Designing a Minibinder for a Bacterial NIPSNAP Domain-Containing Protein

The target is a bacterial NIPSNAP domain-containing protein, possibly a single domain of it. Its binding site spans several strands and neighbouring loops, against which a 92-residue minibinder lays two helices.

Target sequence: MAKKPFRFEFSLSLTRYTGYAADNLRALLRGLERVPGGSIYHHLHHALFRRHFAIGAFANDFAVWCWKELHEEVLGERLTIIDPLEFSTIRAARNRLIEEVDRHLGSVEFIQHVPHERQFFFQESQTFVLPTGKEVYELPEFAAEVRKAPPDVIFHHFVVAVLRVGPGENDFSVWIEEQCKKPDLAQKLRELSPYAVDLFTLQNRIADLVLLHA

Starting binder: MSRRERRRRRRRRFEAVIALFEKALEELNRIMDEIAAMIDYFEKNEDSEDRKRIIDKLLLLLKAVQAIHDFVFDEMKEFLKIIDKIEEEERQ

Predicted starting complex, target first:
């Protein structure tokens, strides 16, 4: 019996247009300087989660837009190399993006423009973390709740958790290791890929794995 | 009216329509912010058994307003596509 229960939560992410659009790299740079930090976060992090079932080569919206719409392949590649998980603050990530775009602008003779519809529309996400009201102290109860949990709960604790608890981690493995004292099980959960299957299959695999090793 | 004058008048009208879309989106953003603040208030300050029911209703409202925002945003982008087509045709 764990000393602290696992409390099941979910996140609600609201995505909205900031009112800023860029049709060229100078406009993109001005947007990077002016938009809220939530917009930088959104385009660096939430693009991956929006494409949970279709993982592409580009890690962020800025790289994709530069490559696909502006045909700035060198800049697109440089932006793809940026690992957003290595920044401790949104400000540091923003400054790195500004540096890369500004440096590239210093090296080009002409600035490409895109049609109105193919502009980069700066969006912003706001995330609420809300309780489900469910909590468990023991692994069999945990497995049962995971199996019947809405997909948003699994997404919050197992997929999005990388942004809260670090690369290769999730809320389930942290609780199982620290509160249930089952480090081998926790490690097995860390080895499950959150991207290889749909959330419905993933929650059943998590539940099965926990029951097998409880 | 000359062809150039007609194009300028139409461009001004296009800009006015885009401004209406952007104003609508700005107001929807404000409404979402207000609903979010209210959810936060009740989550922190409501101690009755009705807390969950209140927050659930606000979440439904927030989802509805977000759906309207997304629809308006998508329609603005479709309008921009129309502008692009018209301007492409003017270049022959």
């Amino acid at each position: 019996m764990a000393k602290k229960p696992f409390r099941f939560e979910f996140s609600l992410s609201l995505t909205r247009y900031t009112g800023y659009a860029a049709d060229n790299l100078r406009a993109l740079l001005r947007g990077l300087e002016r938009v809220p930090g939530g917009s930088i976060y959104h385009h660096l992090h939430h693009a991956l989660f929006r494409r949970h079932f279709a993982i592409g080569a580009f890690a962020n919206d800025f790289a994709v837009w530069c490559w696909k719409e502006l045909h700035e392949e060198v800049l697109g590649e440089r932006l793809t190399i940026i690992d957003p998980l290595e920044f401790s603050t949104i400000r540091a990530a923003r400054n790195r993006l500004i540096e890369e775009v500004d440096r590239h602008l210093g090296s080009v003779e002409f600035i490409q423009h895109v049609p109105h519809e193919r502009q980069f529309f700066f969006q912003e996400s706001q995330t609420f973390v809300l309780p489900t009201g469910k909590e468990v102290y023991e692994l069999p109860e945990f497995a049962a709740e995971v199996r019947k949990a809405p997909p948003d709960v699994i997404f919050h604790h197992f997929v999005v958790a990388v942004l809260r608890v670090g690369p290769g981690e999730n809320d389930f493995s942290v609780w199982i290791e620290e509160q249930c004292k089952k480090p081998d099980l926790a490690q097995k959960l860390r080895e499950l890929s959150p991207y290889a299957v749909d959330l419905f299959t993933l929650q059943n695999r998590i539940a099965d794995l926990v029951l097998l090793h409880a | 009216m000359s062809r150039r004058e007609r194009r300028r008048r139409r461009r001004r009208r296009f800009e006015a329509v885009i401004a209406l879309f952007e104003k609508a989106l700005e107001e929807l953003n404000r409404i979402m912010d207000e609903i979010a603040a209210m959810i936060d208030y009740f989550e922190k300050n409501e101690d009755s058994e009705d807390r969950k029911r209140i927050i659930d209703k606000l979440l439904l409202l927030l989802k509805a307003v977000q759906a309207i925002h997304d629809f308006v945003f998508d329609e603005m982008k479709e309008f921009l596509k129309i502008i692009d087509k018209i301007e492409e045709e003017e270049r022959q």

All structures and binding effects here come from calculation rather than experiment. Each step is made from, and compared with, the best design so far. In the questions, swapped residues belong to the binder and their partners to the target.

Step 1. What does N29D/A36W/K77M/K81I do? N29 touches R16 and hydrogen-bonds to the Y17 backbone, while A36 meets F128, K77 meets F121 and K81 meets E117.

Result: The swaps are predicted to diminish binding sharply. No reliable pose emerges, so the cause is unclear, though tryptophan may be too bulky for alanine's place.

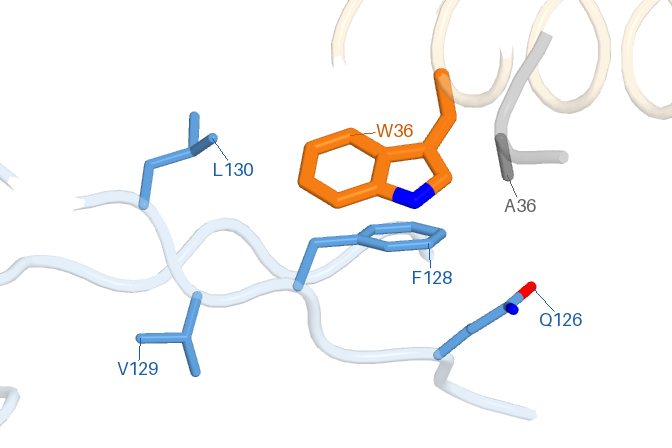
A36W near target Q126, F128, V129 and L130, with the old side chain gray, the new one orange and target residues blue. These views use one predicted model apiece and draw its polar contacts as dashes; the text goes by what most predictions agree on, which may be fewer bonds.

Step 2. How does L62S/F73L/D84E fare? L62 rests on L14 and F128, and F73 on Y17, F121 and Q123. D84 touches P115 and hydrogen-bonds to H116 and E117.

Result: Affinity is expected to be greatly reduced. The binder shifts, S62 only grazes the target, L73 loses target F121 and Q123, and E84 makes none of aspartate's hydrogen bonds. Lost nonpolar packing and lost loop bonds probably both matter.

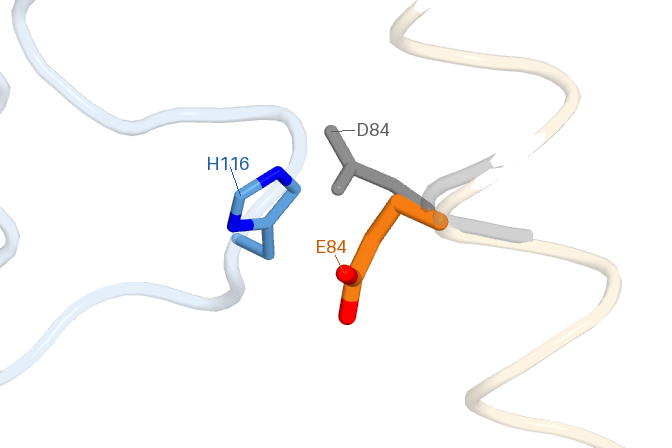
D84E beside target H116, with the old binder overlaid on the new pose.

Step 3. What about N29Q/D70S/K81E? N29 bonds to the Y17 backbone, D70 brushes T15, and K81 lies against E117.

Result: This set is predicted to diminish binding greatly. Q29 still touches target R16 but loses the backbone bond, and S70 has no steady partner. E81 puts a negative charge beside target E117, which likely repels it.

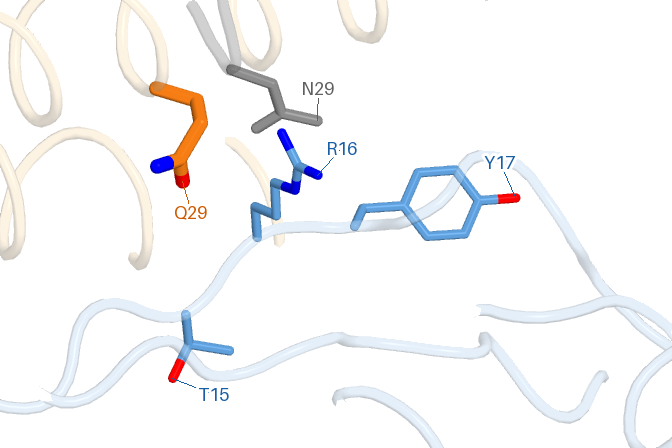
N29Q with target T15, R16 and Y17.

Step 4. What follows from L62V/K77R/L80F/E87D? L62 contacts L14 and F128, K77 contacts F121, L80 nestles among H116, E117 and F121, and E87 grazes H116.

Result: These swaps are expected to reduce affinity. V62 meets target L130 instead, F80 moves to target Y17, and neither R77 nor D87 holds the loop. Weaker packing around target F121 may explain the decline.

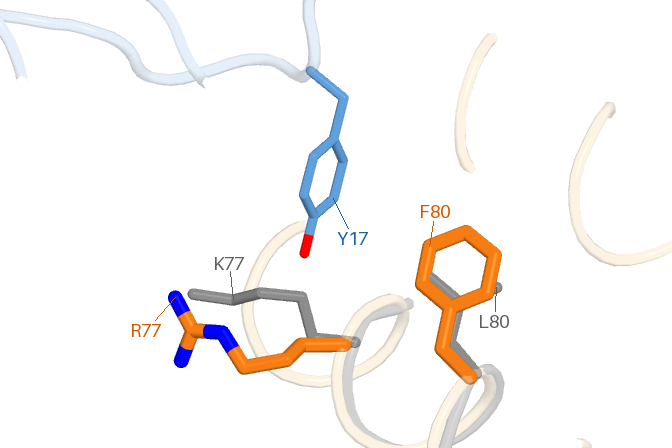
L80F and K77R near target Y17, with the old binder overlaid on the new pose.

Step 5. What happens with N29K/D70N/D84L? N29 and D84 both hydrogen-bond to target backbone, at Y17 and at H116 and E117 respectively, while D70 skims T15.

Result: The combination is predicted to diminish binding. In a shifted pose, N70 bonds to the backbone of target S13 and T15, but K29 and L84 offer only packing. Binder D33 also loses its salt bridge to target R16, perhaps because lysine brings another positive charge nearby.

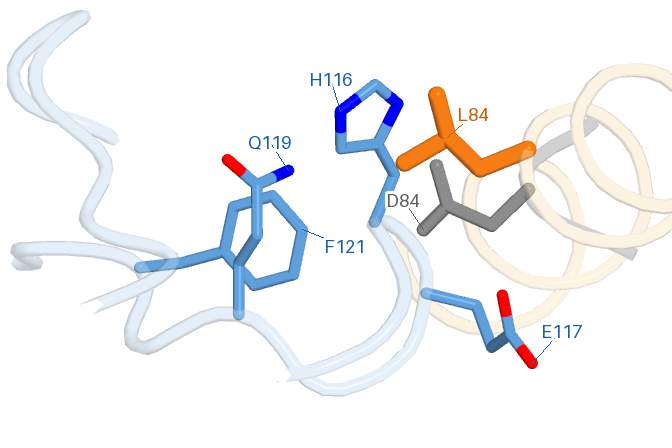
D84L with target H116, E117, Q119 and F121, the old binder overlaid on the new pose.

Step 6. How does E22D/N29D/K77Q/L80V compare? E22 brushes Y17, N29 bonds to its backbone, and K77 and L80 both lean on F121.

Result: Affinity is expected to be much reduced, and the binder finds no dependable placement. As in step 1, aspartate at 29 lacks asparagine's side-chain hydrogen-bond donor, a possible cause that neither step isolates.

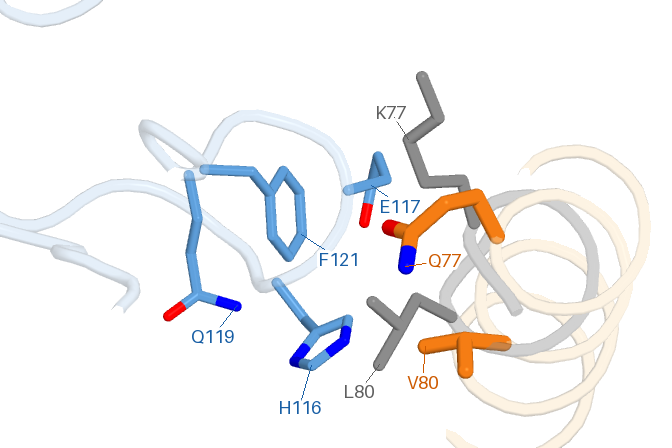
L80V and K77Q near target H116, E117, Q119 and F121.

Step 7. What does A36I/K52Y/D56R/K63I do? A36 touches F128, while K52, D56 and K63 have no steady partners.

Result: This set is predicted to boost binding and becomes the best design so far, so all four swaps carry forward. I36 covers target Q126 and F128, Y52 lies on target P131, and I63 reaches target L12 and L14. R56 has no steady contact here. Burying more nonpolar surface is the likely benefit, although no single swap can take the credit.

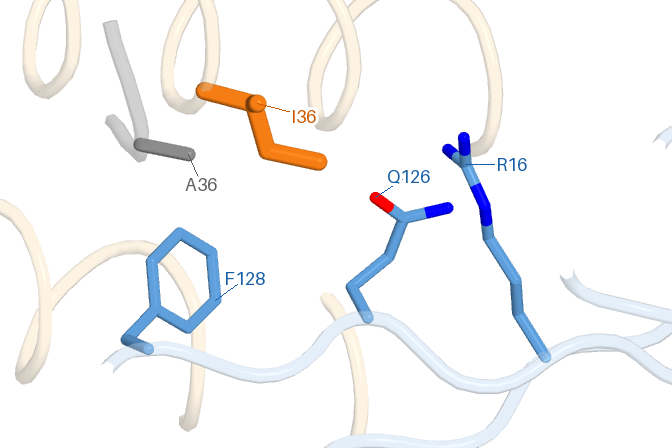
A36I with target R16, Q126 and F128.

Step 8. What comes of I55T/F73H/D84V? I55 grazes L130, F73 sits on Y17 and F121, and D84 bonds to H116 and E117.

Result: The swaps are expected to reduce affinity substantially. T55 loses contact, and H73 keeps both aromatic partners but is more polar. V84 merely touches target E117, and its inability to form aspartate's hydrogen bonds plausibly contributes.

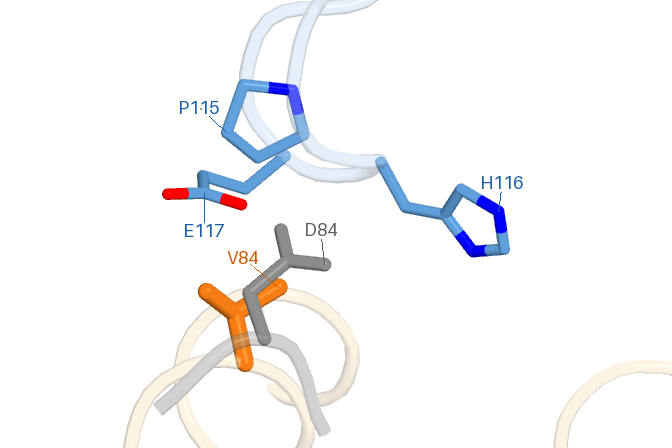
D84V with target P115, H116 and E117.

Step 9. How does I36L/F73M/L80F fare? I36 covers Q126 and F128, F73 meets Y17 and F121, and L80 contacts H116, E117 and F121.

Result: Binding is predicted to be strongly diminished. M73 and F80 keep the same partners, while L36 trades target Q126 for L14. Binder I39, L59 and L62 all lose target F128, suggesting that side-chain shape matters even when the chemistry stays nonpolar.

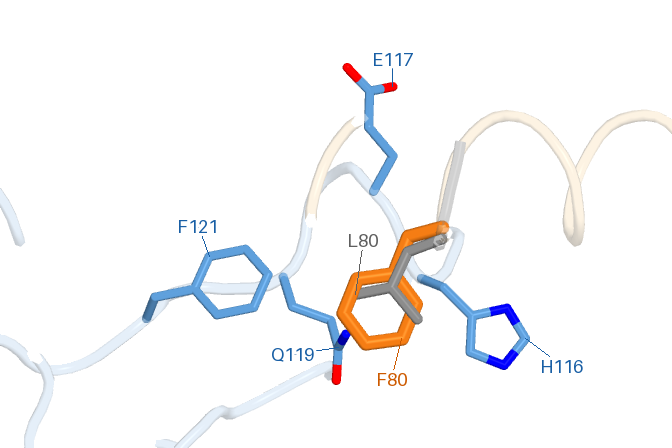
L80F with target H116, E117, Q119 and F121.

Step 10. What about M32Q/I36M/I63V/L80I? M32 lies along R16, I36 on Q126 and F128, I63 on L12 and L14, and L80 against H116, E117 and F121.

Result: Together they are expected to reduce affinity greatly. I80 keeps its partners, but Q32 and V63 scarcely reach the target, and M36 leaves target F128. Binder Y52 also loses target P131. Thinner packing across the strands is the probable cost.

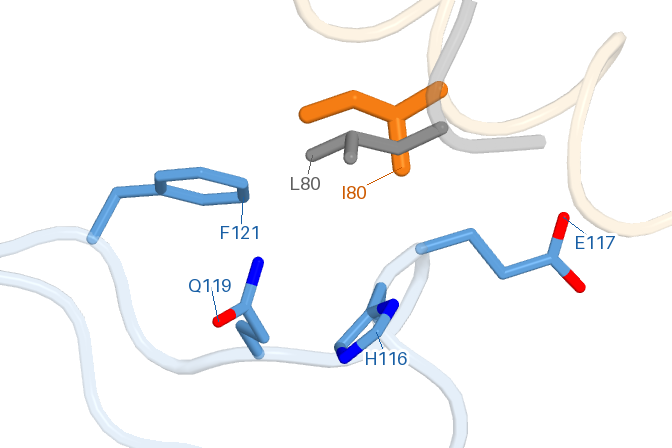
L80I with target H116, E117, Q119 and F121.

Step 11. What follows from I55N/R56N/F73L/K81R? I55 brushes L130, R56 has no steady partner, F73 touches Y17 and F121, and K81 meets E117.

Result: The changes are predicted to diminish binding. R81 stays on target E117, but neither asparagine holds a contact. As in step 2, L73 misses target F121, so leucine may be too small to span both aromatic rings.

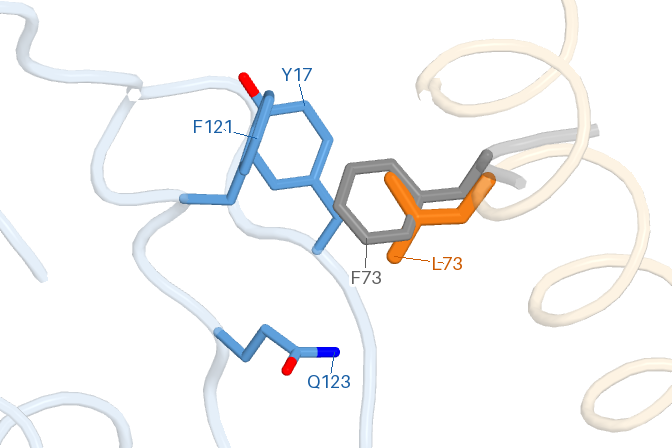
F73L with target Y17, F121 and Q123.

Step 12. What does M32L/I39V/L80V do? M32 rests on R16, I39 on F128, and L80 on H116, E117 and F121.

Result: Affinity is expected to be sharply reduced, with no trustworthy pose to inspect. Each replacement has a shorter reach, which could loosen packing at three separate places.

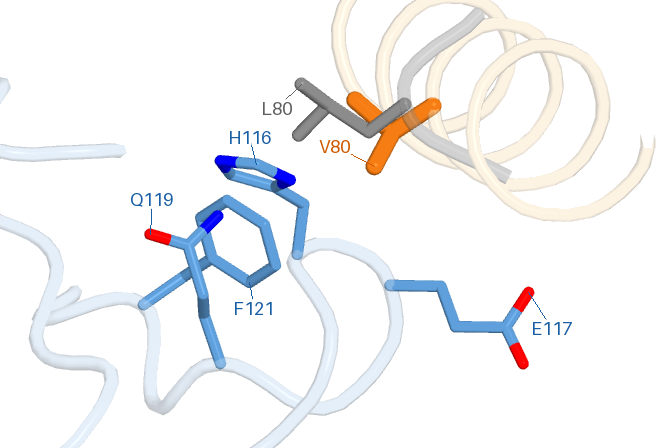
L80V near target H116, E117, Q119 and F121.

Step 13. How does L62M/F73Y/K77W compare? L62 touches L14 and F128, F73 touches Y17 and F121, and K77 also meets F121.

Result: This trio is predicted to diminish binding severely. The binder's placement is too uncertain to give a reason, though two enlarged side chains might crowd target F121.

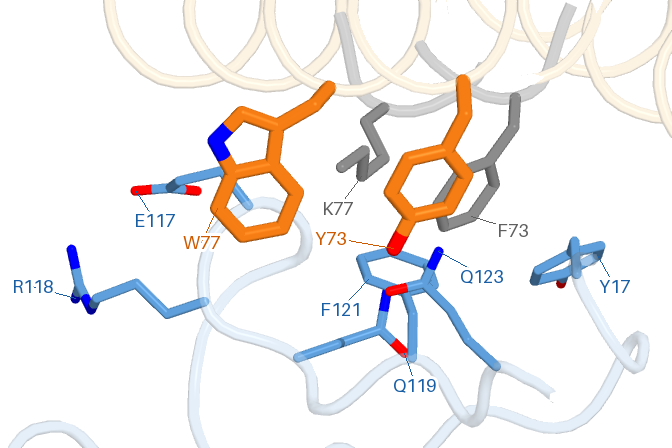
K77W and F73Y near target Y17, E117, R118, Q119, F121 and Q123.

Step 14. What happens with A16K/H69F/K81R? Binder A16 has no steady partner, H69 lies against target R16 and Y17, and K81 meets E117.

Result: The swaps are expected to reduce affinity. F69 and R81 keep their predecessors' partners, and K16 gains none. Binder I63 loses target L14 while binder Q66 gains it, so the contacts offer no clear explanation.

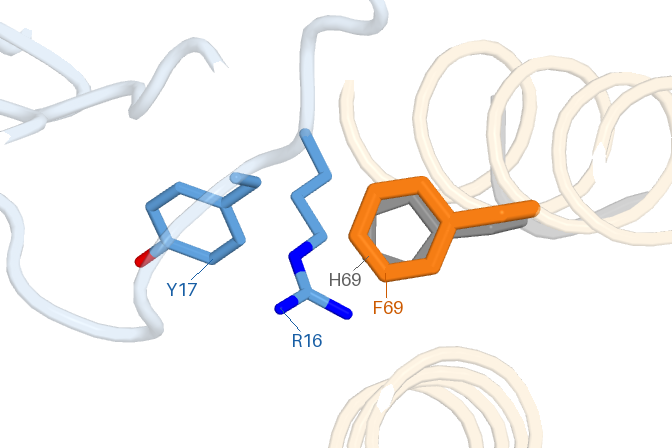
H69F with target R16 and Y17.

Step 15. What comes of L25I/M76L/L80F/E87Q? L25 sits on Y17, M76 grazes Y17 and F121, L80 contacts H116, E117 and F121, and E87 brushes H116.

Result: Predicted binding is essentially unchanged, and the swaps are not kept. I25 holds target Y17, L76 and Q87 remain marginal, and F80 retains target H116 and F121. Phenylalanine at 80 therefore seems tolerable, and the losses in steps 4 and 9 may owe more to its companion swaps.

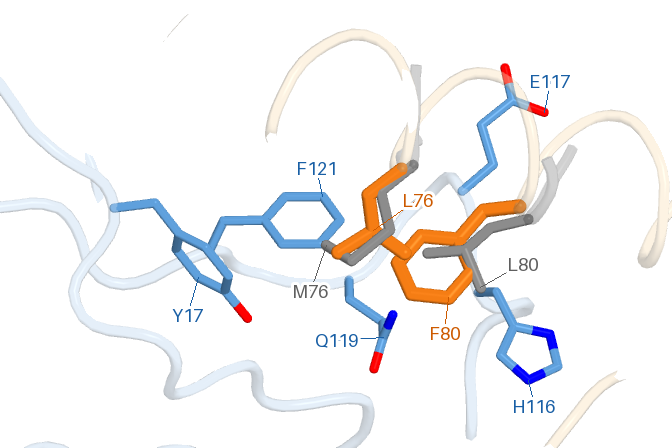
L80F and M76L with target Y17, H116, E117, Q119 and F121.

Step 16. What about F21Y/R53E/E78I? None of the three original residues has a steady target contact.

Result: Expected affinity stays about the same, and the best design so far stands. The replacements also make no steady contacts, which probably explains why even a charge reversal has little effect.

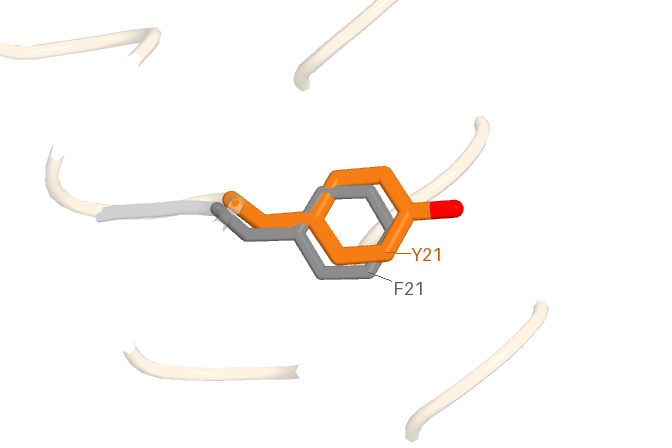
F21Y, with no target residue close enough to be drawn.

Step 17. How does R53E/L59A/D70N fare? R53 and D70 lack steady partners, while L59 rests on F128 and L130.

Result: This set is expected to enhance affinity, and all three swaps are kept. A59 meets target F10, N70 hydrogen-bonds to the target T15 backbone, and E53 stays free. Binder I39 trades target F128 for L130, and binder E43 and Y52 gain target P131 and T132 respectively. The smaller alanine may let the helices resettle while asparagine adds a bond, but their effects are not separated.

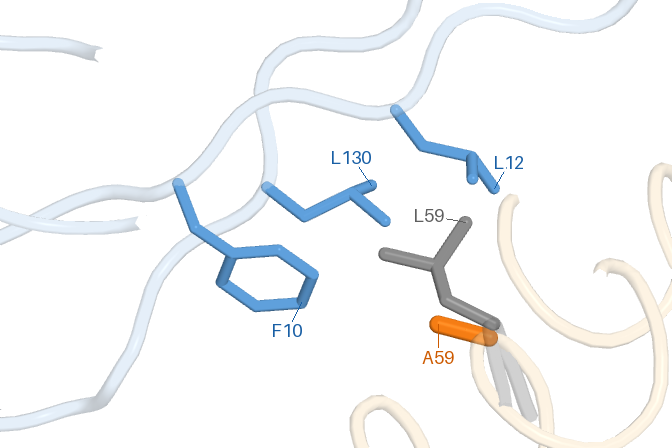
L59A with target F10, L12 and L130, the old binder overlaid on the new pose.

The best design overall is the one from step 17. It carries A36I/K52Y/R53E/D56R/L59A/K63I/D70N and is predicted to bind better than the starting binder, with a confidently modelled interface.

Final binder: MSRRERRRRRRRRFEAVIALFEKALEELNRIMDEIIAMIDYFEKNEDSEDRYEIIRKLALLLIAVQAIHNFVFDEMKEFLKIIDKIEEEERQ

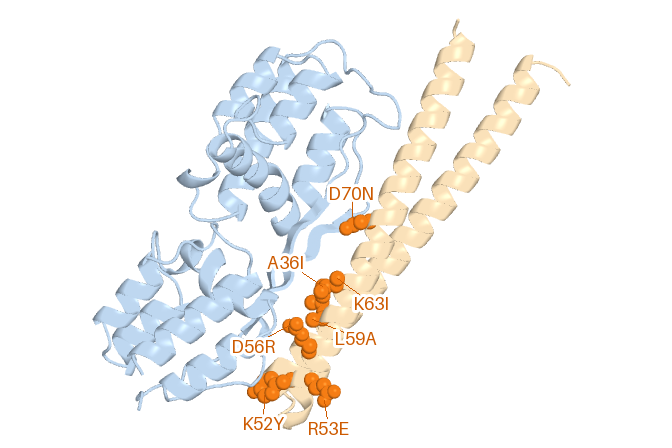
The whole final complex, with the target pale blue, the binder pale orange and side chains that differ from the start as orange spheres.

What does this target want from a binder? Along its strands, the predictions favor well-fitted nonpolar side chains: binder I36 on target F128, I39 and I55 on L130, L62 and I63 on the L12/L14 patch, and Y52 over P131 to G133. They also favor a small residue at binder position 59 beside target F10, where binder R56 now packs while forming a salt bridge with target D152.

Around target T15 to Y17, the predictions favor asparagines at binder positions 29 and 70 for backbone hydrogen bonds, with binder M32, D33 and H69 flanking target R16. Binder F73 bridges target Y17 and F121. At the target loop from P115 to F121, they favor lysines at 77 and 81, a sizeable nonpolar residue at 80, and aspartate at 84 for its hydrogen bonds.

The predictions argue against replacing binder N29, F73 or D84, shrinking positions 62, 63 or 80, and placing an acid at 81 beside target E117. Because every step combines several swaps, these preferences are inferences from recurring patterns and modelled contacts.